Interviewer: A tryptophan ends the target's chain, on a loop beside helices rich in glutamate. What protein is this?

Designer: A hemerythrin domain-containing protein from an Acidimicrobiales bacterium. Every structure and outcome we discuss is computed, not measured.

Interviewer: The target reads: MAELTAEHEEILTRAWALVEATRAGREPSTEEVDALLARLDVHVAKEEYGLYPELRELEGLGEAENATLEEEHRVIRDAIVAGGFDHHDYYALAAHIEVEELELFSTAMFLFDDREWADLDTVHHSANEAAPVPVVDFSEIQANPRPAPTGDW

The starting two-helix minibinder reads: MSEKKKKRKKYLPILRRYLREIVYLRRAIRRRGREGGDPAVISALIPALERTERAPPDLFLFVFA

The two are predicted to dock like this:
């Protein structure tokens, strides 16, 4: 779970930078967008091929809930690609992540034994090898503050 | 499936209801804060969230003991 949580923090930080660009009337650079999409795509693969199927097998995630989460992945990605990423797009991303961290990660910690953790490890290694994404220095993430969870978002 | 995991699955609906309530309360507080909601309602929701977060179902003690 720590790997996925760290990726959530990076994704939110990069996504907030896109909101700030939109507020300033500026388009983000291609490099900025591509870096976010690269992190997002690897992260989504870990969830859709690892966490979600393992929870589904143990009935810790319902079929409709799973479909909704995967649709949200597509909607978020499309919003990043389309440009003009705004606070509505950011709130949808943040709400999606909140469900995963509060509901799904907790359910996994409750249900998973060594087998499920090993399956996730295999998926995470495969996803990381297929599309390597540079490790982010978390001190740099702290330089781009985002709204508090209970604030104006 | 092991006997321990079967026992955990039995309590899964209780856990999911608890986790959903936490998400619901967090969203309700944010929505009312965004809309300039009634301070009395917000001041009731914050303690409700805090009570819920401090009182997880006893099944956590059962599973982790």
């Amino acid at each position: 779970m720590a790997e996925l949580t760290a990726e959530h923090e990076e994704i939110l930080t990069r996504a907030w930078a896109l909101v700030e660009a939109t507020r300033a009337g500026r388009e983000p650079s291609t490099e900025e967008v591509d870096a976010l999409l690269a992190r997002l795509d690897v992260h989504v693969a870990k969830e859709e091929y690892g966490l979600y199927p393992e929870l589904r097998e143990l009935e810790g995630l319902g079929e409709a809930e799973n479909a909704t989460l995967e649709e949200e992945h597509r909607v978020i990605r499309d919003a990043i690609v389309a440009g003009g990423f705004d606070h509505h797009d950011y709130y949808a991303l943040a709400a999606h992540i909140e469900v995963e961290e509060l509901e799904l990660f907790s359910t996994a910690m409750f249900l998973f034994d060594d087998r499920e953790w090993a399956d996730l490890d295999t998926v995470h290694h495969s996803a990381n090898e297929a599309a390597p994404v540079p490790v982010v220095d978390f001190s740099e993430i702290q330089a781009n503050p985002r709204p508090a969870p209970t604030g104006d978002w | 499936m092991s006997e321990k995991k079967k026992k955990r699955k039995k309590y899964l609906p209780i856990l999911r209801r608890y986790l959903r309530e936490i998400v619901y309360l967090r969203r309700a507080i944010r929505r009312r804060g965004r809309e300039g909601g009634d301070p009395a309602v917000i001041s009731a929701l914050i303690p409700a969230l805090e009570r819920t977060e401090r009182a997880p179902p006893d099944l956590f003690l059962f599973v982790f003991a």

What about K9→G with R30→E in the binder's first helix?

Designer: Binder K9 grazes target L58, E59 and L111. R30 forms a salt bridge with target E98, hydrogen-bonds to P149's backbone and lies against T150 and W153. Predicted binding is reduced, and no reliable pose emerges. Glutamate may repel E98, while glycine could loosen the helix.

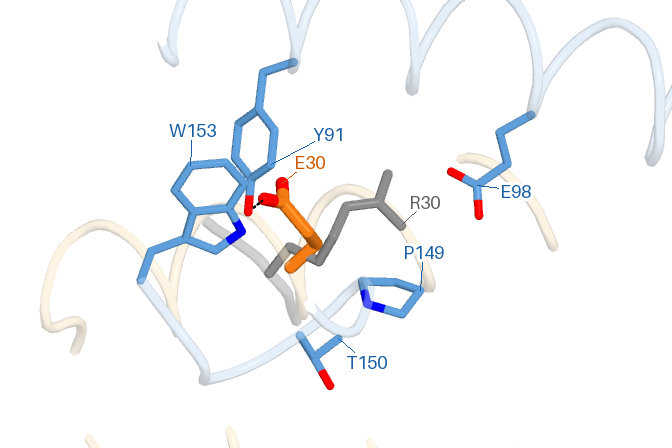
R30→E near target E98 and W153, with the old side chain gray, the new orange and target residues blue. Throughout, dashed lines are the polar contacts of just the one model drawn; only those that persist from model to model count as bonds in the text.

Interviewer: And R20→K, R30→Y, R31→A and P47→A?

Designer: R20 pairs with target E65 and E103, R30 with E98; the others have no lasting partner. This variant ranks higher and becomes the incumbent, the design to beat. K20 keeps both salt bridges, and Y30 meets target Y91, P147 and W153. A ring plausibly suits those rings, though no mutation is isolated.

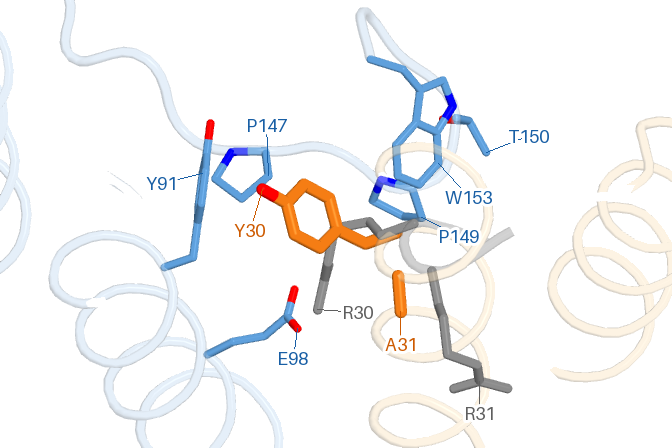
R30→Y and R31→A with target Y91, P147 and W153.

Interviewer: What of L12→D with K20→L?

Designer: L12 rests on target L111, and K20 bridges to E65 and E103. The modelled interaction gets much weaker, with no dependable pose. Putting charge against leucine and removing it beside glutamates could both hurt.

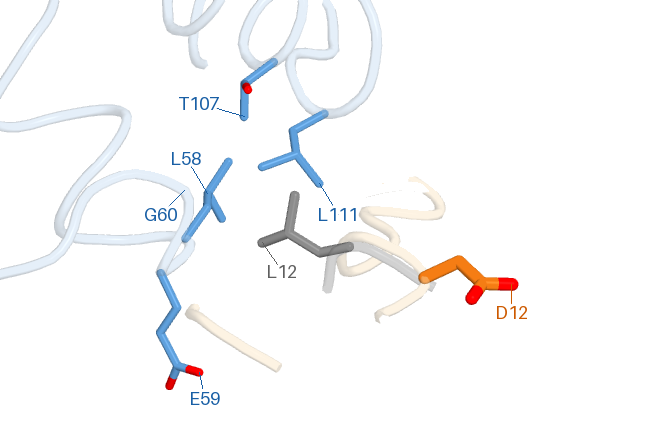
L12→D near target E59 and L111.

Interviewer: Suppose we take L15→M, R16→N, A31→L and G33→W.

Designer: L15 contacts target F110, while R16 bonds to G60's backbone, E65 and E103. A31 has no regular partner, and G33 skims W153. Predicted affinity is far lower, and the placement is uncertain. Losing arginine's charge and reach is one possible cause.

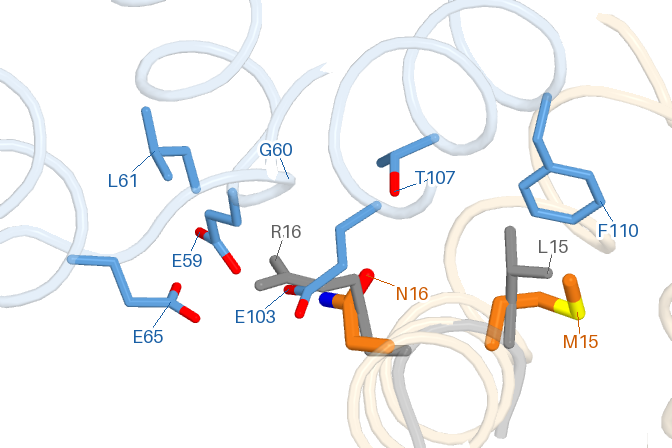
R16→N and L15→M with target E65, E103 and F110.

Interviewer: How about R26→V and R34→A?

Designer: R26 pairs with target E98 and touches L102 and P149; R34 hydrogen-bonds to H87 and lies on Y91. Predicted binding is improved, so both carry forward. V26 sits against E98, and A34 still meets Y91, bonding to H87 through its backbone. Binder I22 gains target L102. Shorter side chains may let the helix settle better.

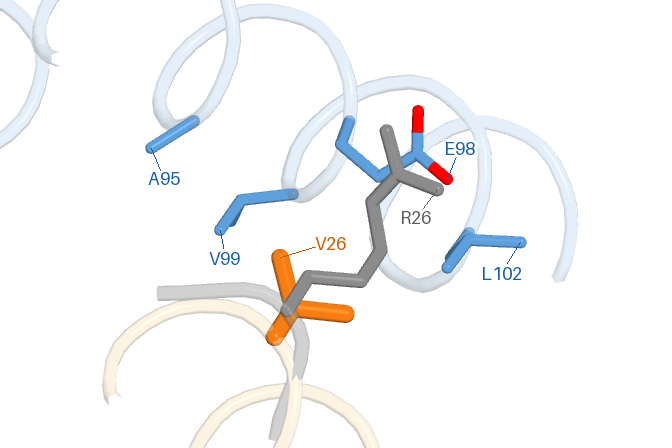
R26→V with target A95, E98, V99 and L102.

Interviewer: Then R8→I, L12→Y, I22→Y and G33→A?

Designer: R8 holds target F110 by packing and a backbone hydrogen bond. L12 touches E59 and L111, I22 touches L102, and G33 brushes Y91, P149 and W153. The variant ranks far lower, without a convincing pose. The tyrosines may crowd the interface, and isoleucine cannot make R8's bond.

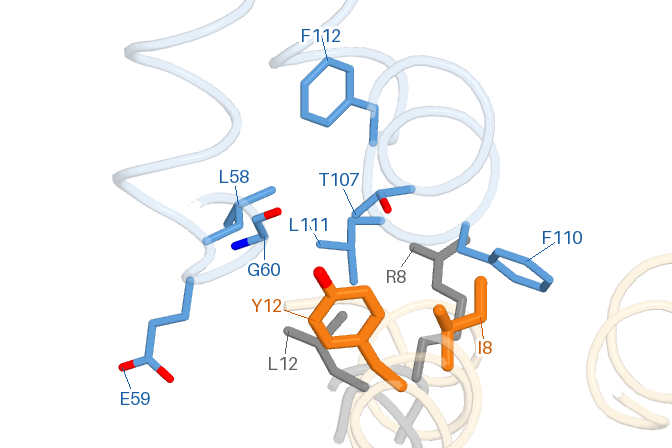
L12→Y and R8→I near target E59, F110 and L111.

Interviewer: What does G33→I do alone?

Designer: The glycine offers little to target Y91, P149 and W153. Predicted binding is stronger, and the mutation stays. I33 nestles against Y91 and W153, probably filling empty space with nonpolar surface. The tryptophan and alanine tried here came with other changes, so they tell us little about size.

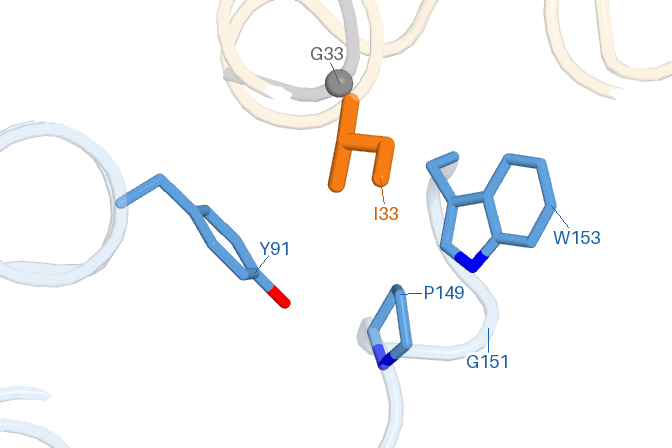
G33→I beside target Y91 and W153.

Interviewer: And P57→A, in the binder's second helix?

Designer: P57 makes no sustained target contact. Predicted affinity is higher, giving a new incumbent. A57 makes none either, but binder Y11 now reaches target F110, and binder F60 reaches M109 and F110. Removing proline may let the helix seat differently.

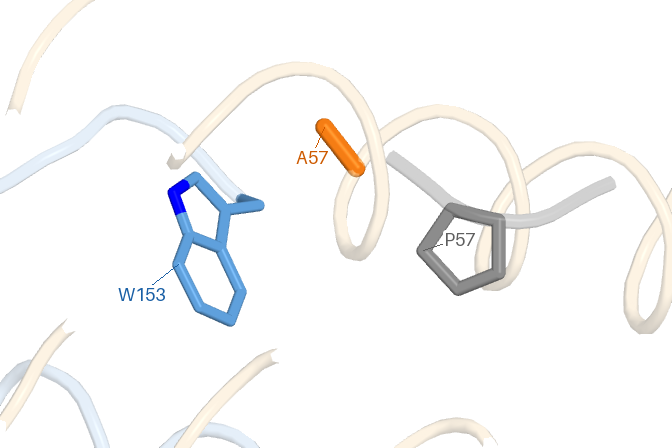
P57→A with target W153.

Interviewer: What happens with I14→E?

Designer: I14, in the first helix, has no steady partner on the target. Predicted binding is sharply reduced. E14 has none either, yet binder Y11 and F60 lose their new contacts. Perhaps isoleucine supports the binder's own fold, which a charge disturbs.

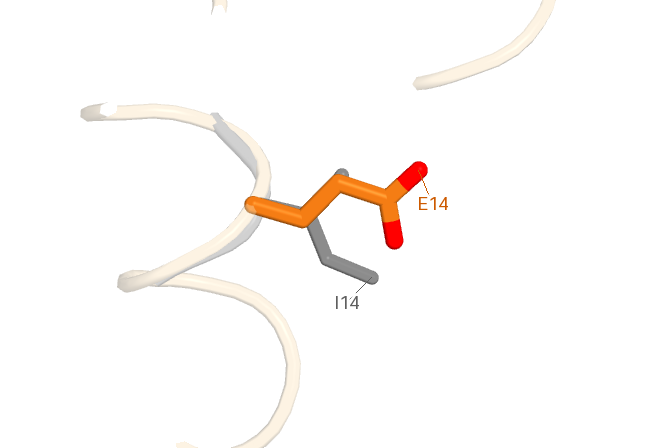
I14→E, with no target residue close enough to draw.

Interviewer: Take R16→K with Y30→K.

Designer: R16 bonds to target G60 and E65. Y30 now spreads over Y91, A94, A95, E98 and P147, hydrogen-bonding to E98. The modelled interaction gets weaker. The pose shifts: K16 keeps G60 but trades E65 for E103, and K30 retains only E98. Its salt bridge probably cannot replace the ring's broad packing, although either mutation could contribute.

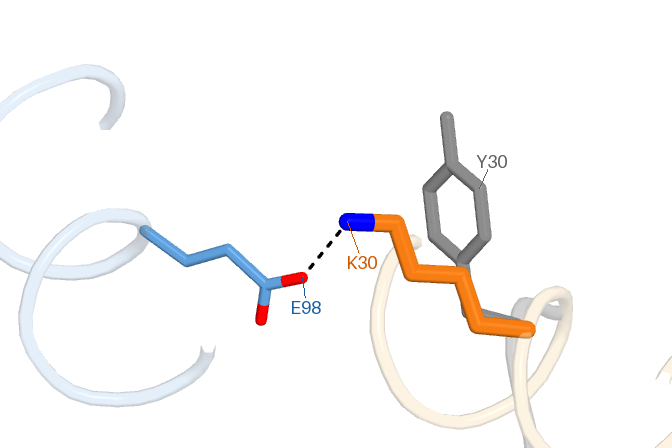
Y30→K beside target E98.

Interviewer: What about L15→N, K20→N, R27→I and Y30→L?

Designer: L15 lies on target F110, K20 grazes E65, R27 pairs with E72 and touches V99, and Y30 covers the patch around Y91. Predicted binding is much weaker, and no pose is trustworthy. Two positive charges, a ring and a nonpolar contact go together, so blame cannot be assigned.

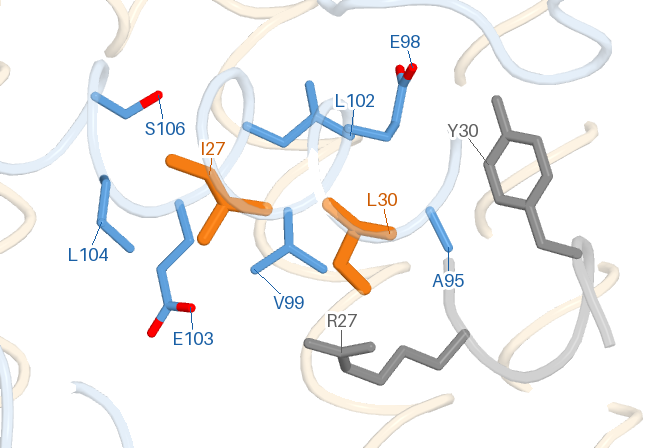
Y30→L and R27→I near target A95, E98 and V99.

Interviewer: Consider K9→M, L19→G, E53→R and P56→V.

Designer: K9 bonds to target E59 and L58's backbone, L19 rests on E103, E53 skims L102, and P56 has no regular partner. The modelled interaction gets stronger, and all four are kept. M9 and G19 make only glancing contact, and V56 nothing steady. R53, however, lies against target L102 and W153 and hydrogen-bonds to P149's backbone, while binder R8 bonds to F110 and D113. Arginine's reach to the terminal loop is a plausible contributor.

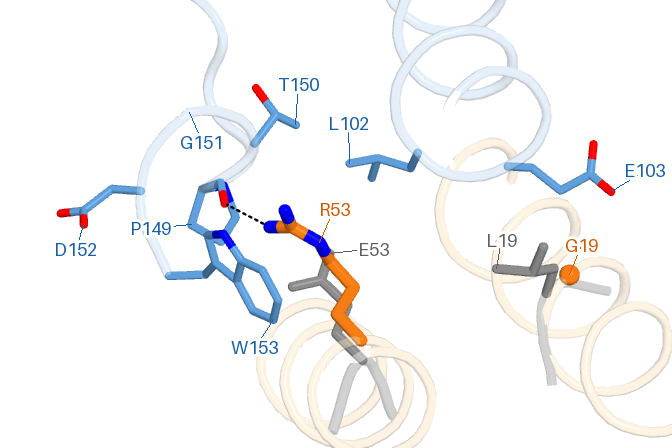
E53→R and L19→G with target L102, E103, P149 and W153.

Interviewer: And M9→L, Y30→R, A34→R and A57→P?

Designer: M9 brushes target L58 and L111, Y30 and A34 share Y91, A34 bonds to H87, and A57 now touches W153. Predicted affinity is much lower, with no credible pose. Three mutations restore starting residues, presumably undoing earlier gains.

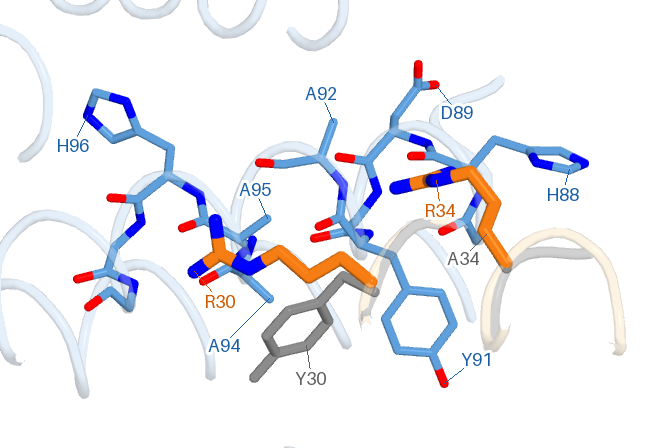
Y30→R and A34→R near target H87, Y91 and E98.

Interviewer: How do R16→W, E35→S, I46→M and F60→D fare?

Designer: R16 engages target G60, E65 and E103, and E35 nothing consistently. I46 touches P149; binder F60 covers S106, M109 and F110. This one ranks far lower. W16 moves to target E59 without salt bridges, and D60 scarcely reaches F110. M46 adds T150, and S35 stays unpartnered. Lost charge pairing and aromatic packing likely outweigh that addition.

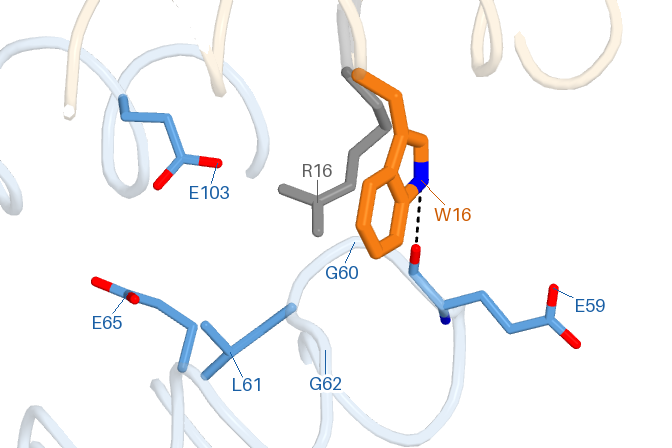
R16→W with target E59, G60, E65 and E103.

Interviewer: What of A57→R with F64→L?

Designer: A57 sits on target W153, and F64 on F110. Predicted binding is essentially unchanged, so the incumbent stands. R57 only grazes W153, L64 skims M109 and F110, and binder L59 loses F110. These contacts may be peripheral.

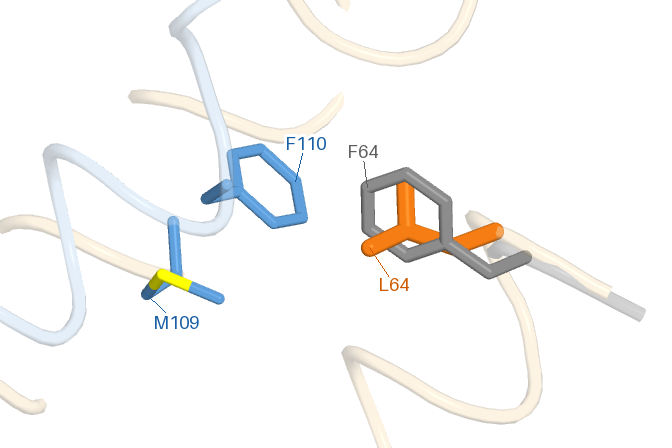
F64→L beside target M109 and F110.

Interviewer: And L49→Y?

Designer: L49, in the second helix, leans on target L102. Predicted binding is greatly reduced. Y49 keeps L102, adds P149 and hydrogen-bonds to E98, but binder R16 loses both salt bridges and L15 leaves target T107. The larger ring may pry the first helix out of position.

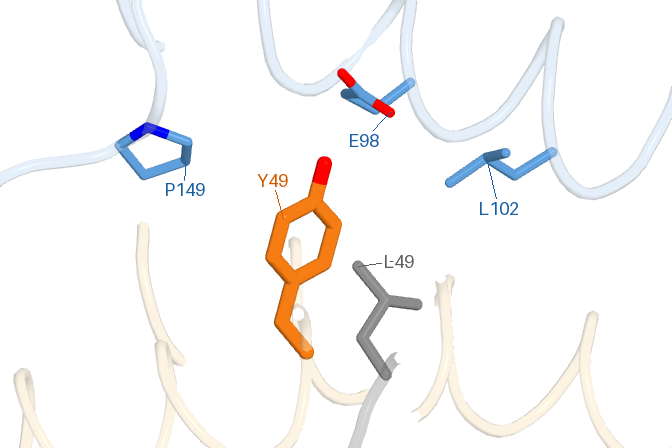
L49→Y with target E98, L102 and P149.

Interviewer: Which design comes out best overall?

Designer: The variant that added K9→M, L19→G, E53→R and P56→V. It also carries R20→K, R26→V, R30→Y, R31→A, G33→I, R34→A, P47→A and P57→A, and ranks far higher than the start, with a confidently predicted interface.

Its sequence is: MSEKKKKRMKYLPILRRYGKEIVYLVRAIYARIAEGGDPAVISALIAALERTRRAVADLFLFVFA

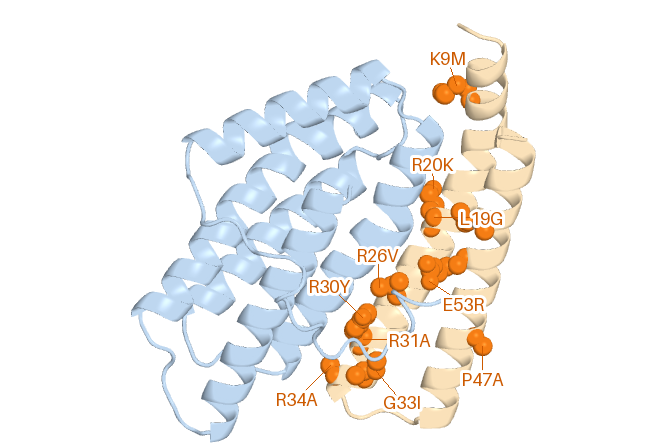
The final complex, target pale blue and binder pale orange, with changed side chains as orange spheres.

Interviewer: So what does this target want from a binder?

Designer: The predictions favor nonpolar patches joined by well-placed positive charges. Around target Y91 and E98, they favor aromatic Y30, branched I33 and V26, and small A34. Target F110 and L111 take the binder's nonpolar L12, L15 and F60, while L102 takes I22 and L49. Arginines supply reach: binder R16 to target E65 and E103, R8 to D113, R27 to E72, and R53 to the terminal loop.

They disfavor charge at binder position 14, tyrosine at 49 and proline at 57. Variants replacing R16 or Y30, or removing the charge at 20, also rank lower, though always alongside other mutations.